The target is the Co-chaperone DjlA N-terminal domain-containing protein from Pseudomonadota, or possibly one domain of it.

Target sequence: MLDLATAQLGLNHIQCIVRALHDLANTDGLHATEEAMIQGFYALCRDDAHAPISYDELVREPFDPAQAAEVFDAPASKAALLHSCLLLAYADGVCSAAERARIATLARALGVSDADLAVLEEQVRDHLIQQIAHIENVDALRDVARELGERS

Starting minibinder: NPESLEEFISKNIKEIVKYIKKNKGLTPLEVLHIYFILYRIVESMSEEEAIEFLKEFIKAIKQ

Here is the predicted structure of the unmutated complex.
């Protein structure tokens, strides 16, 4: 995730990502699990930034790809937004045609070529395959937990 | 009760990510990624397995 690690995302970017994910999650009917994930993500980021706007207030406004293009003006931040959307779209292992179309529309608004989007999609899919293999191996899950919790 | 289980799952996943974020300094995308992984793991399990997994995961990260 080197490209994602170099993205410098402020509160403005995070709030736009949340709206984009919520809009995408509603494409095929909102699943409670997807919304819980998006809400949890925002709650943690909101606490750090002391943001006054709640999740419910934030997602009342429609998502507009053109407005996103004004906020996400650097290649790394554009990649971060598209990666987030692709990650959600592949949440159940399959990206629907409707979700793919929405992500493609967003990519075009961001000025991201079809070729660059295909590379990002391949990267997300490769990560998901690795994660599924870890999920099926309890010892690997414990190793991941130790690595994620490692710090003092 | 699906809503009761959902609340348990949501609360424990949030606790896990919050602890990791506090101890490792996660970027926003790393937070989203960890949420995604944990929800997928829990959804692949029975209710009993998910409860045990989340308890074991919390124990492992806090050591």
């Amino acid at each position: 995730m080197l490209d994602l690690a170099t993205a410098q995302l402020g509160l403005n970017h995070i709030q736009c990502i949340v709206r984009a994910l919520h809009d995408l999650a509603n494409t095929d009917g909102l699943h409670a699990t997807e919304e819980a994930m998006i809400q949890g993500f925002y709650a943690l980021c909101r606490d750090d930034a002391h943001a006054p706007i709640s999740y419910d207030e934030l997602v009342r406004e429609p998502f507009d790809p053109a407005q996103a293009a004004e906020v996400f003006d650097a290649p790394a931040s554009k990649a971060a937004l598209l990666h987030s959307c692709l990650l959600l779209a592949y949440a159940d292992g399959v990206c629907s045609a409707a979700e793919r179309a929405r992500i493609a529309t967003l990519a075009r608004a961001l000025g991201v070529s079809d070729a660059d989007l295909a590379v990002l999609e391949e990267q997300v899919r490769d990560h998901l395959i690795q994660q599924i293999a870890h999920i099926e191996n309890v010892d690997a899950l414990r190793d991941v937990a130790r690595e994620l919790g490692e710090r003092s | 009760n699906p809503e009761s289980l959902e609340e348990f799952i949501s609360k424990n996943i949030k606790e896990i990510v919050k602890y990791i974020k506090k101890n490792k300094g996660l970027t926003p995308l790393e937070v989203l990624h960890i949420y995604f992984i944990l929800y997928r793991i829990v959804e692949s399990m029975s209710e009993e397995e998910a409860i045990e997994f989340l308890k074991e995961f919390i124990k492992a990260i806090k050591q």

Nothing here comes from a binding experiment: every structure and every effect is a prediction.

Problem: What does V17K/E43Q, with mutations in the binder's first and second helices, do to the starting design?

Solution: The pair is expected to hurt, and the starting design remains the incumbent. Binder Val17 packed against target Leu44, while binder Glu43 hydrogen-bonded to target Thr33. The mutant cannot be placed on the target with confidence, so its contacts are unknown. A charged lysine may be a poor partner for a leucine, but either mutation could be responsible.

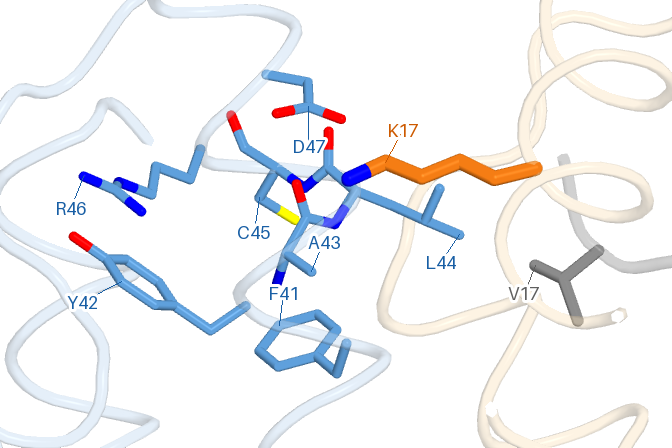
V17K, laid onto the earlier pose near target Phe41, Leu44 and Asp47, with the old side chain in gray, the new one in orange and target residues in blue. Throughout, dashed lines are the polar contacts of just the one model drawn; the discussion ignores those that don't recur across predictions.

Problem: How does I37Q/R40H fare in the second helix?

Solution: Predicted affinity is about level, so the incumbent stays. Binder Ile37 lay against target Gln131, whereas Gln37 hydrogen-bonds to target His127. Binder Arg40 bonded to the backbone of target Tyr90 and Ala91 and packed against Ile132; His40 keeps only the Ala91 bond. The binder also shifts, and the gains may simply offset the losses.

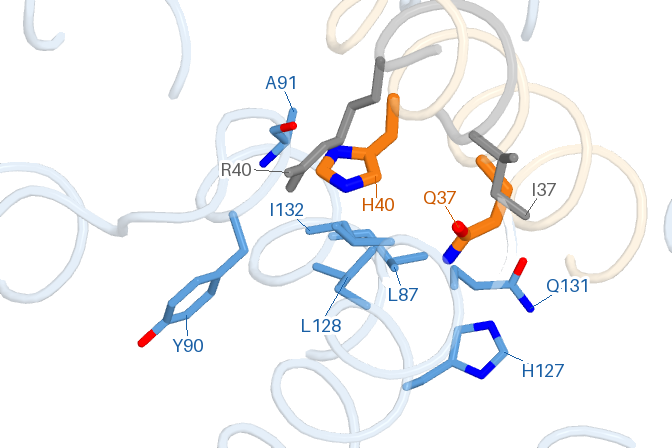
I37Q and R40H beside target Tyr90, Ala91, His127, Gln131 and Ile132.

Problem: What comes of H33E/F36V, in the same helix?

Solution: This mutant is expected to be a much stronger binder and becomes the incumbent. Binder Glu33 keeps the histidine's contact with target Leu87 and adds a hydrogen bond to target His127. Binder Val36 touches target Met37, Leu87 and Ala91, as the phenylalanine did, and also reaches Leu128. A hydrogen-bond acceptor beside a compact hydrophobic residue seems to suit this patch, though the credit cannot be divided between them.

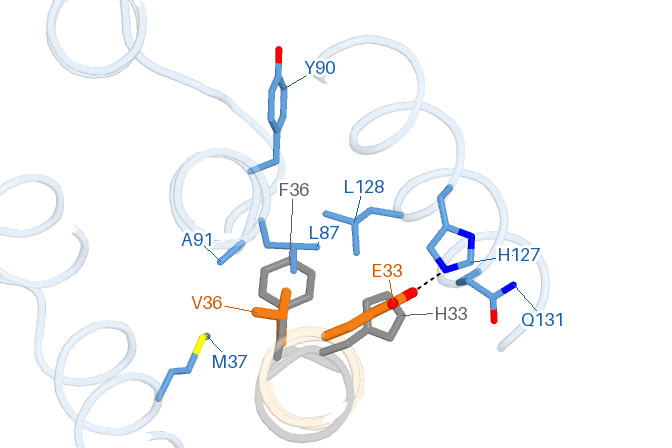
H33E and F36V among target Met37, Leu87, Ala91, His127 and Leu128.

Problem: What does K24Y do toward the end of the first helix?

Solution: Predicted affinity increases, and Tyr24 joins Glu33 and Val36 in the incumbent. Binder Lys24 packed against target Leu148 but put its positive charge close to target Arg151. The tyrosine only grazes target Gly149, so relief of that repulsion may explain part of the gain. Elsewhere, binder Ile34 now meets target Leu148, and binder Tyr35 meets target Met37.

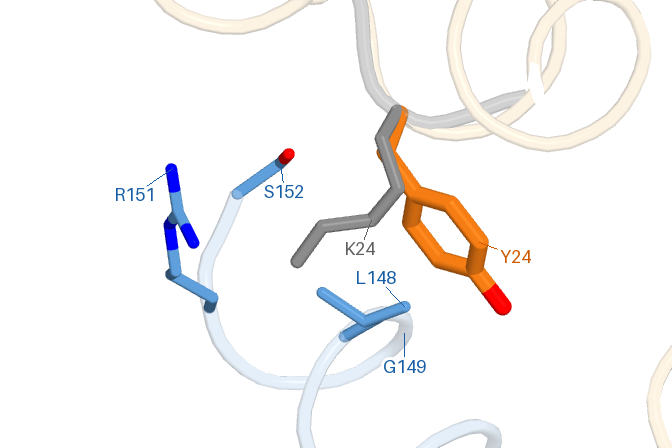
K24Y near target Leu148, Gly149 and Arg151.

Problem: Does E56H, in the third helix, make a difference?

Solution: It is computed to be roughly neutral and is not kept. Binder His56 rests against target Val138, which the glutamate only brushed, while binder Arg40 loses contact with target Asp92. A little extra packing here appears to count for little.

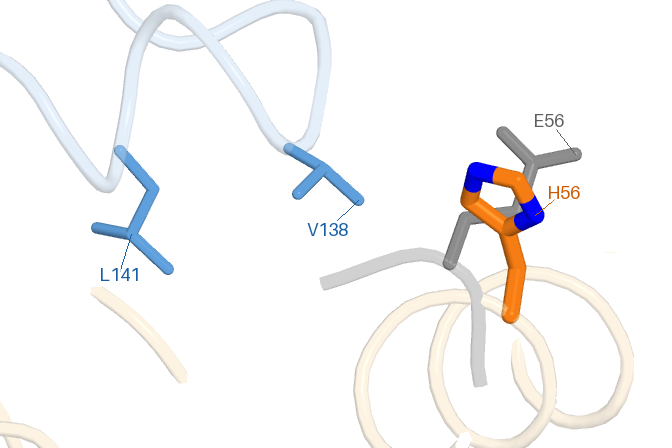
E56H next to target Val138 and Leu141.

Problem: What happens with K14V/I34K, which spans the first two helices?

Solution: The pair is computed to be strongly unfavorable and is dropped. Binder Lys14 lay against target Leu44 and binder Ile34 against target Leu148, and neither replacement holds a steady contact. Binder Tyr35 and Val36 also let go of target Met37. Two nonpolar contacts are lost directly, but this mutant cannot show which matters more.

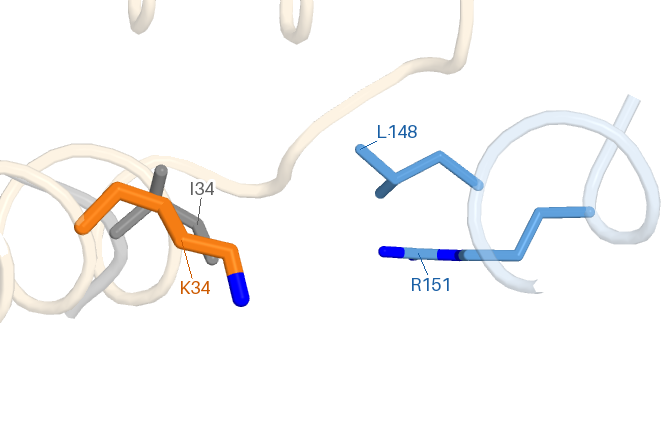
I34K near target Leu148 and Arg151.

Problem: And K14V by itself?

Solution: Predicted affinity decreases sharply, so the incumbent keeps its lysine. Binder Val14 loses target Leu44 and only skims Gly40, while binder Val36 loses target Leu128. Lysine's long hydrocarbon stem probably provides a reach that valine lacks, and valine is also less at home in a helix. K14V is enough to explain the previous result, leaving the effect of I34K unknown.

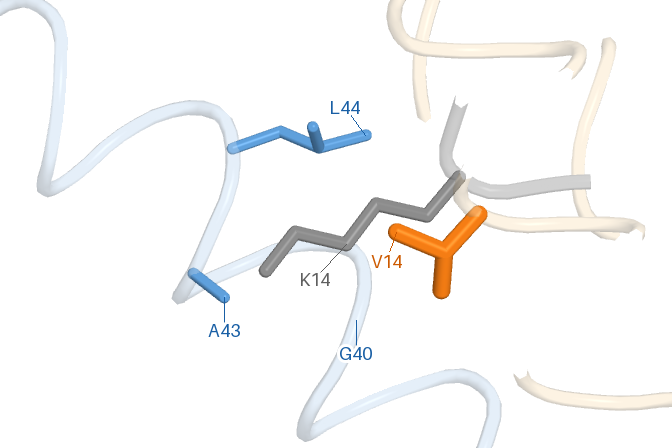
K14V facing target Gly40, Ala43 and Leu44.

Problem: How does K21G/V36L, in the first and second helices, compare with the incumbent?

Solution: It is expected to be a far weaker binder and is set aside. Binder Lys21 formed a salt bridge with target Asp48, which glycine cannot replace, and glycine also tends to loosen helices. Binder Leu36 keeps target Met37, Leu87 and Ala91 but misses Leu128. The lost charge pair is a plausible cause, although the leucine may contribute.

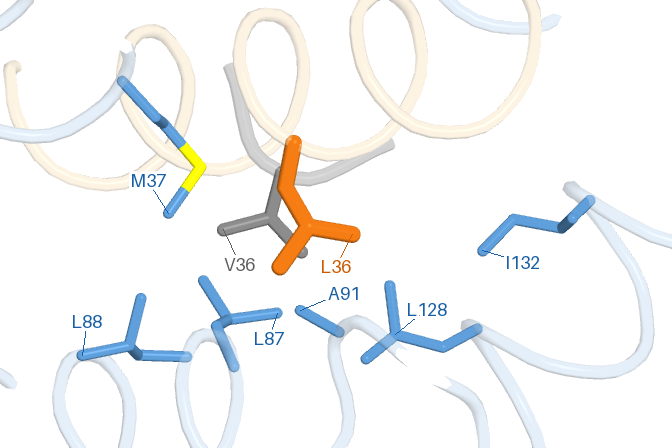
V36L among target Met37, Leu87, Ala91 and Leu128.

Problem: What about I20L/Y35I, in those same two helices?

Solution: The pair is expected to help, and both mutations enter the incumbent. Binder Ile20 had no steady partner, and Leu20 just brushes target Ala145. Binder Ile35 keeps the tyrosine's contacts with target Met37 and Phe41 but gives up Gly40.

Their neighbors rearrange: binder Lys14 moves from target Leu44 to Gly40, and binder Val31 picks up Leu44. Binder Ile37 gains target Leu128, while binder Val36 loses it along with Met37. The smaller residue at 35 may let the helices settle more comfortably, but neither mutation is tested alone.

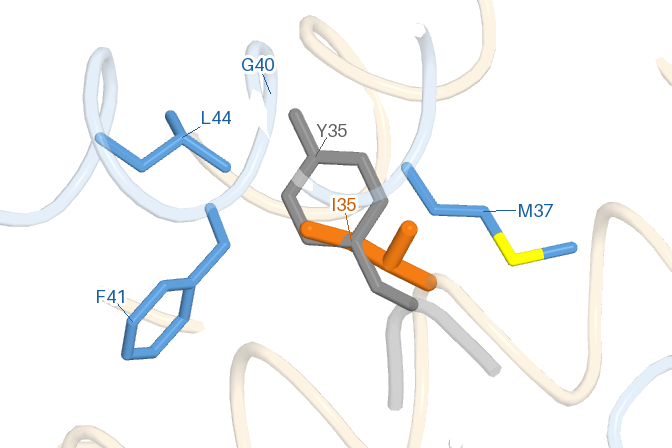
Y35I beside target Met37, Gly40, Phe41 and Leu44.

Problem: What is the effect of K18R/I37P, again in the first and second helices?

Solution: It is expected to hurt badly, and the incumbent stands. Binder Arg18 packs against target Leu44 just as the lysine did. Binder Pro37 retains the isoleucine's contact with target Leu128 but loses Gln131. Proline has no backbone NH to donate within a helix, which makes it the likelier culprit.

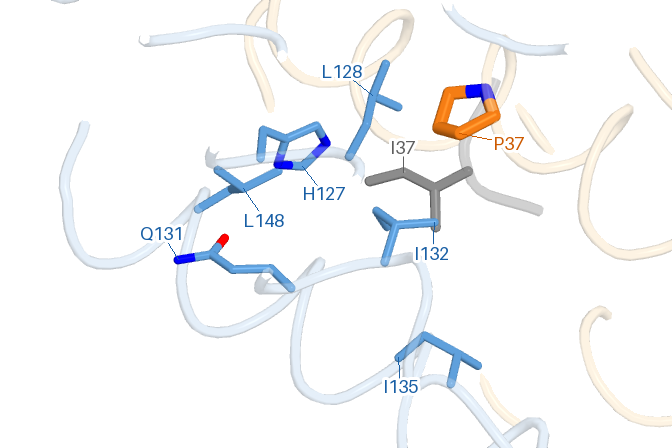
I37P near target His127, Leu128 and Gln131.

Problem: How do two conservative mutations, I35L/E56D in the second and third helices, turn out?

Solution: Predicted affinity decreases steeply, and neither is kept. Binder Leu35 holds target Met37 but loses Phe41, while binder Asp56 trades a glancing contact with target Leu141 for packing on Val138. The binder shifts, pulling its Lys18 off target Leu44. Both tyrosine and isoleucine at 35 reached target Phe41, so that contact may matter, though aspartate's poor helix propensity could also be involved.

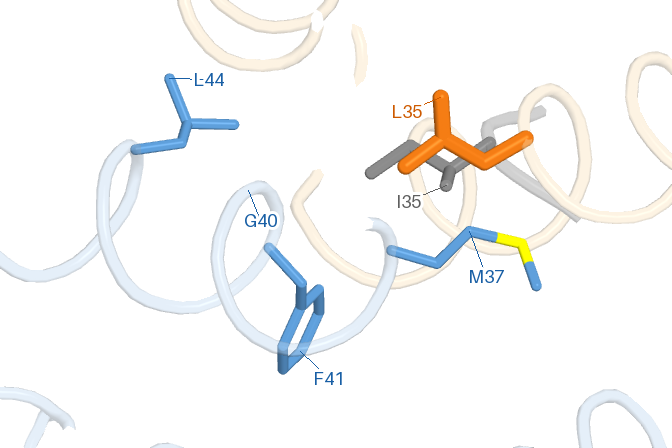
I35L facing target Met37, Phe41 and Leu44.

Problem: What if S10D/A60E adds negative charge to the first and third helices?

Solution: Predicted affinity hardly moves, and the incumbent is retained. Binder Asp10 grazes target Ala36, where the serine had no steady contact. Binder Glu60 loses the alanine's faint contacts with target Leu141 and Arg142, forming no salt bridge with that arginine. Both positions seem peripheral enough to tolerate a charge.

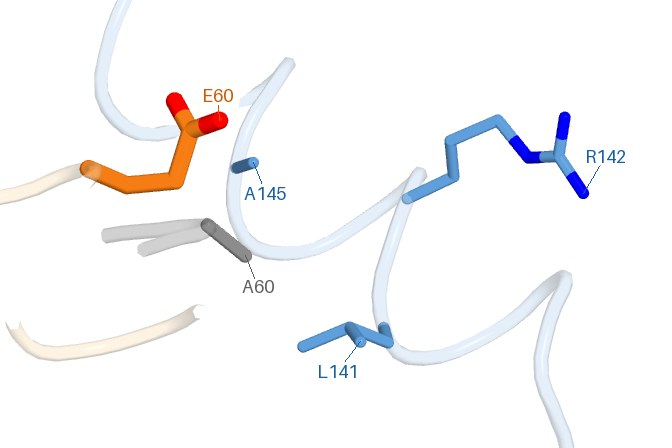
A60E near target Leu141, Arg142 and Ala145.

Problem: Where does L26N/F57L, in a loop and the third helix, leave the design?

Solution: The mutant is computed to be highly unfavorable and is discarded. Binder Leu26 lightly touched target Leu148, and binder Phe57 packed against target Leu141; neither replacement keeps a steady contact. The pose shifts, and binder Ile34 also leaves target Leu148. A new salt bridge from binder Lys14 to target Asp47 apparently cannot make up for the lost hydrophobic packing.

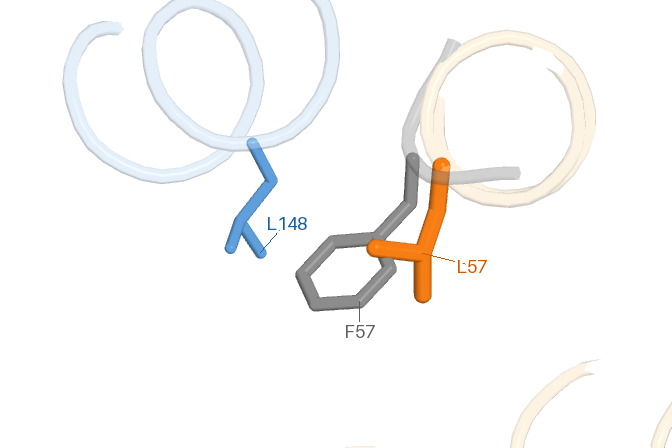
F57L, with the old binder laid onto the new pose and target Leu148 shown.

Problem: What does L29E/V36Y do to the second helix?

Solution: This mutant is expected to be a much weaker binder, so the incumbent holds. Binder Leu29 sat against target Leu4, Ala80 and Ser84, and binder Val36 against target Leu87 and Ala91. No reliable pose emerges for the mutant. A charge in the largely nonpolar site at 29 may be costly, as may a hydroxyl at 36. Bulk alone is a less convincing explanation, since the starting design accommodated phenylalanine at 36.

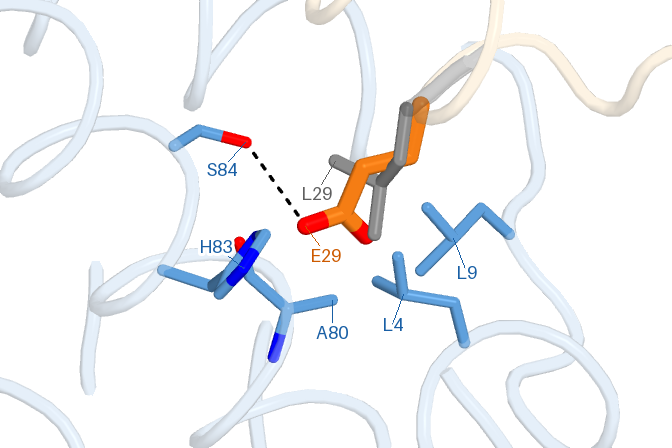
L29E near target Leu4, Ala80 and Ser84.

Problem: How does I37P behave on its own?

Solution: It is expected to hurt severely and is not adopted. Binder Pro37 again keeps target Leu128 and loses Gln131, and the pose shifts, separating binder Val31 from target Leu44. The proline thus suffices to explain the K18R/I37P result. Because glutamine at 37 was tolerated alongside R40H, a disrupted helix is a better explanation than the loss of isoleucine itself.

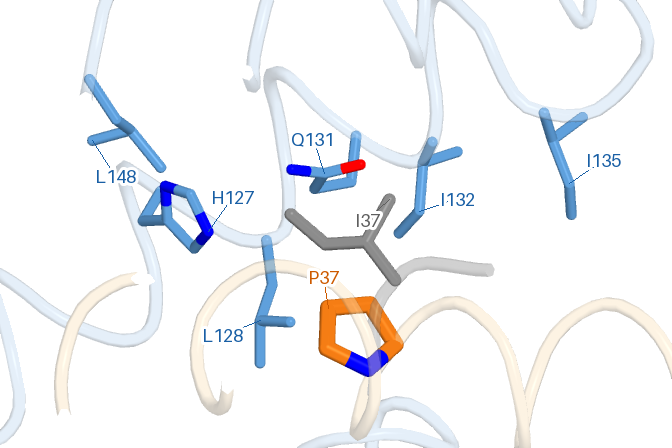
I37P beside target Leu128, Gln131 and Ile132.

Problem: What about L29V, early in the second helix?

Solution: It is computed to make little difference, and the incumbent keeps its leucine. Binder Val29 stays on target Ala80, giving up Leu4 and Ser84 but gaining His83. This site seems to accept more than one aliphatic shape.

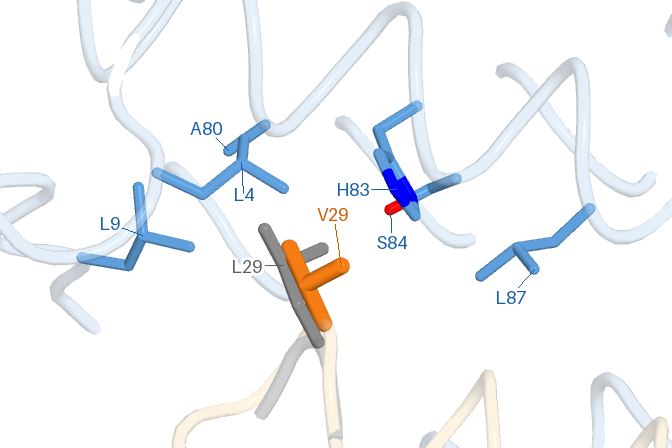
L29V among target Leu4, Ala80, His83 and Ser84.

Problem: What does Y24A do in the first helix?

Solution: Predicted affinity decreases greatly, so the tyrosine stays. Binder Tyr24 rested on target Gly149, whereas Ala24 contacts Ala145 in a shifted pose. Binder Pro28 loses target Ile14, and binder Leu32 loses target Leu87. Alanine is uncharged too, so avoiding repulsion cannot be the whole story at 24: the ring probably helps hold the binder in position.

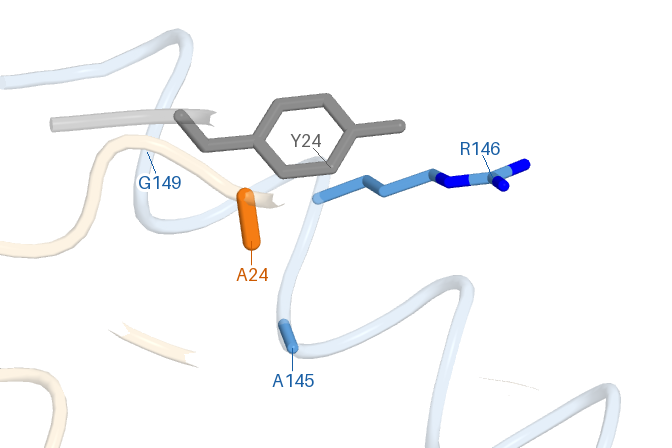
Y24A near target Ala145, Arg146 and Gly149.

The best design overall carries I20L/K24Y/H33E/Y35I/F36V. It has a confidently modelled interface and is expected to be a much stronger binder than the starting design.

Final sequence: NPESLEEFISKNIKEIVKYLKKNYGLTPLEVLEIIVILYRIVESMSEEEAIEFLKEFIKAIKQ

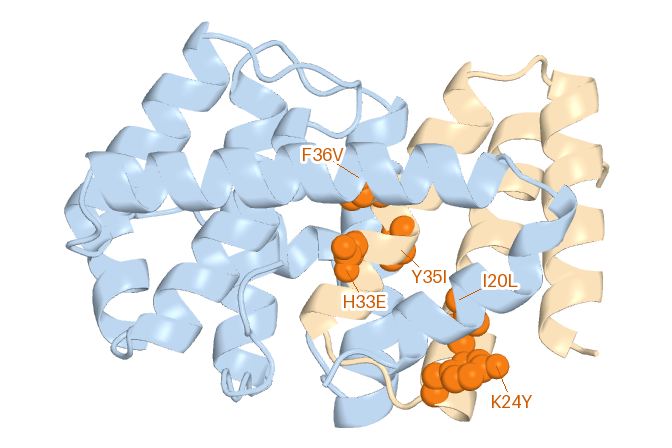
The final complex, with the target in pale blue, the binder in pale orange and the side chains that differ from the start as orange spheres.

The predictions favor an unbroken, largely hydrophobic second helix at the center of the interface. Binder Pro28, Leu32 and Ile35 gather around target Phe41, Val36 lies against target Leu87 and Ala91, and Ile37 meets target Leu128. The preferred combinations put compact, branched side chains at 35 and 36, while 29 takes leucine or valine. Polar residues fit where they have partners: binder Glu33 with target His127, binder Arg40 with the backbone of target Tyr90, and binder Lys21 with target Asp48.

On the flanks, the predictions favor a long side chain at binder position 14, nonpolar packing from binder Val17 on target Leu44, a large uncharged residue at 24, and binder Phe57 against target Leu141. The clearest things to avoid are valine at 14, alanine at 24 and proline at 37, along with lysine at 24, next to target Arg151. Charges at 17, 29 or 34, glycine at 21, leucine at 35 or 57, and leucine or tyrosine at 36 also look risky, but that evidence comes only from double mutants.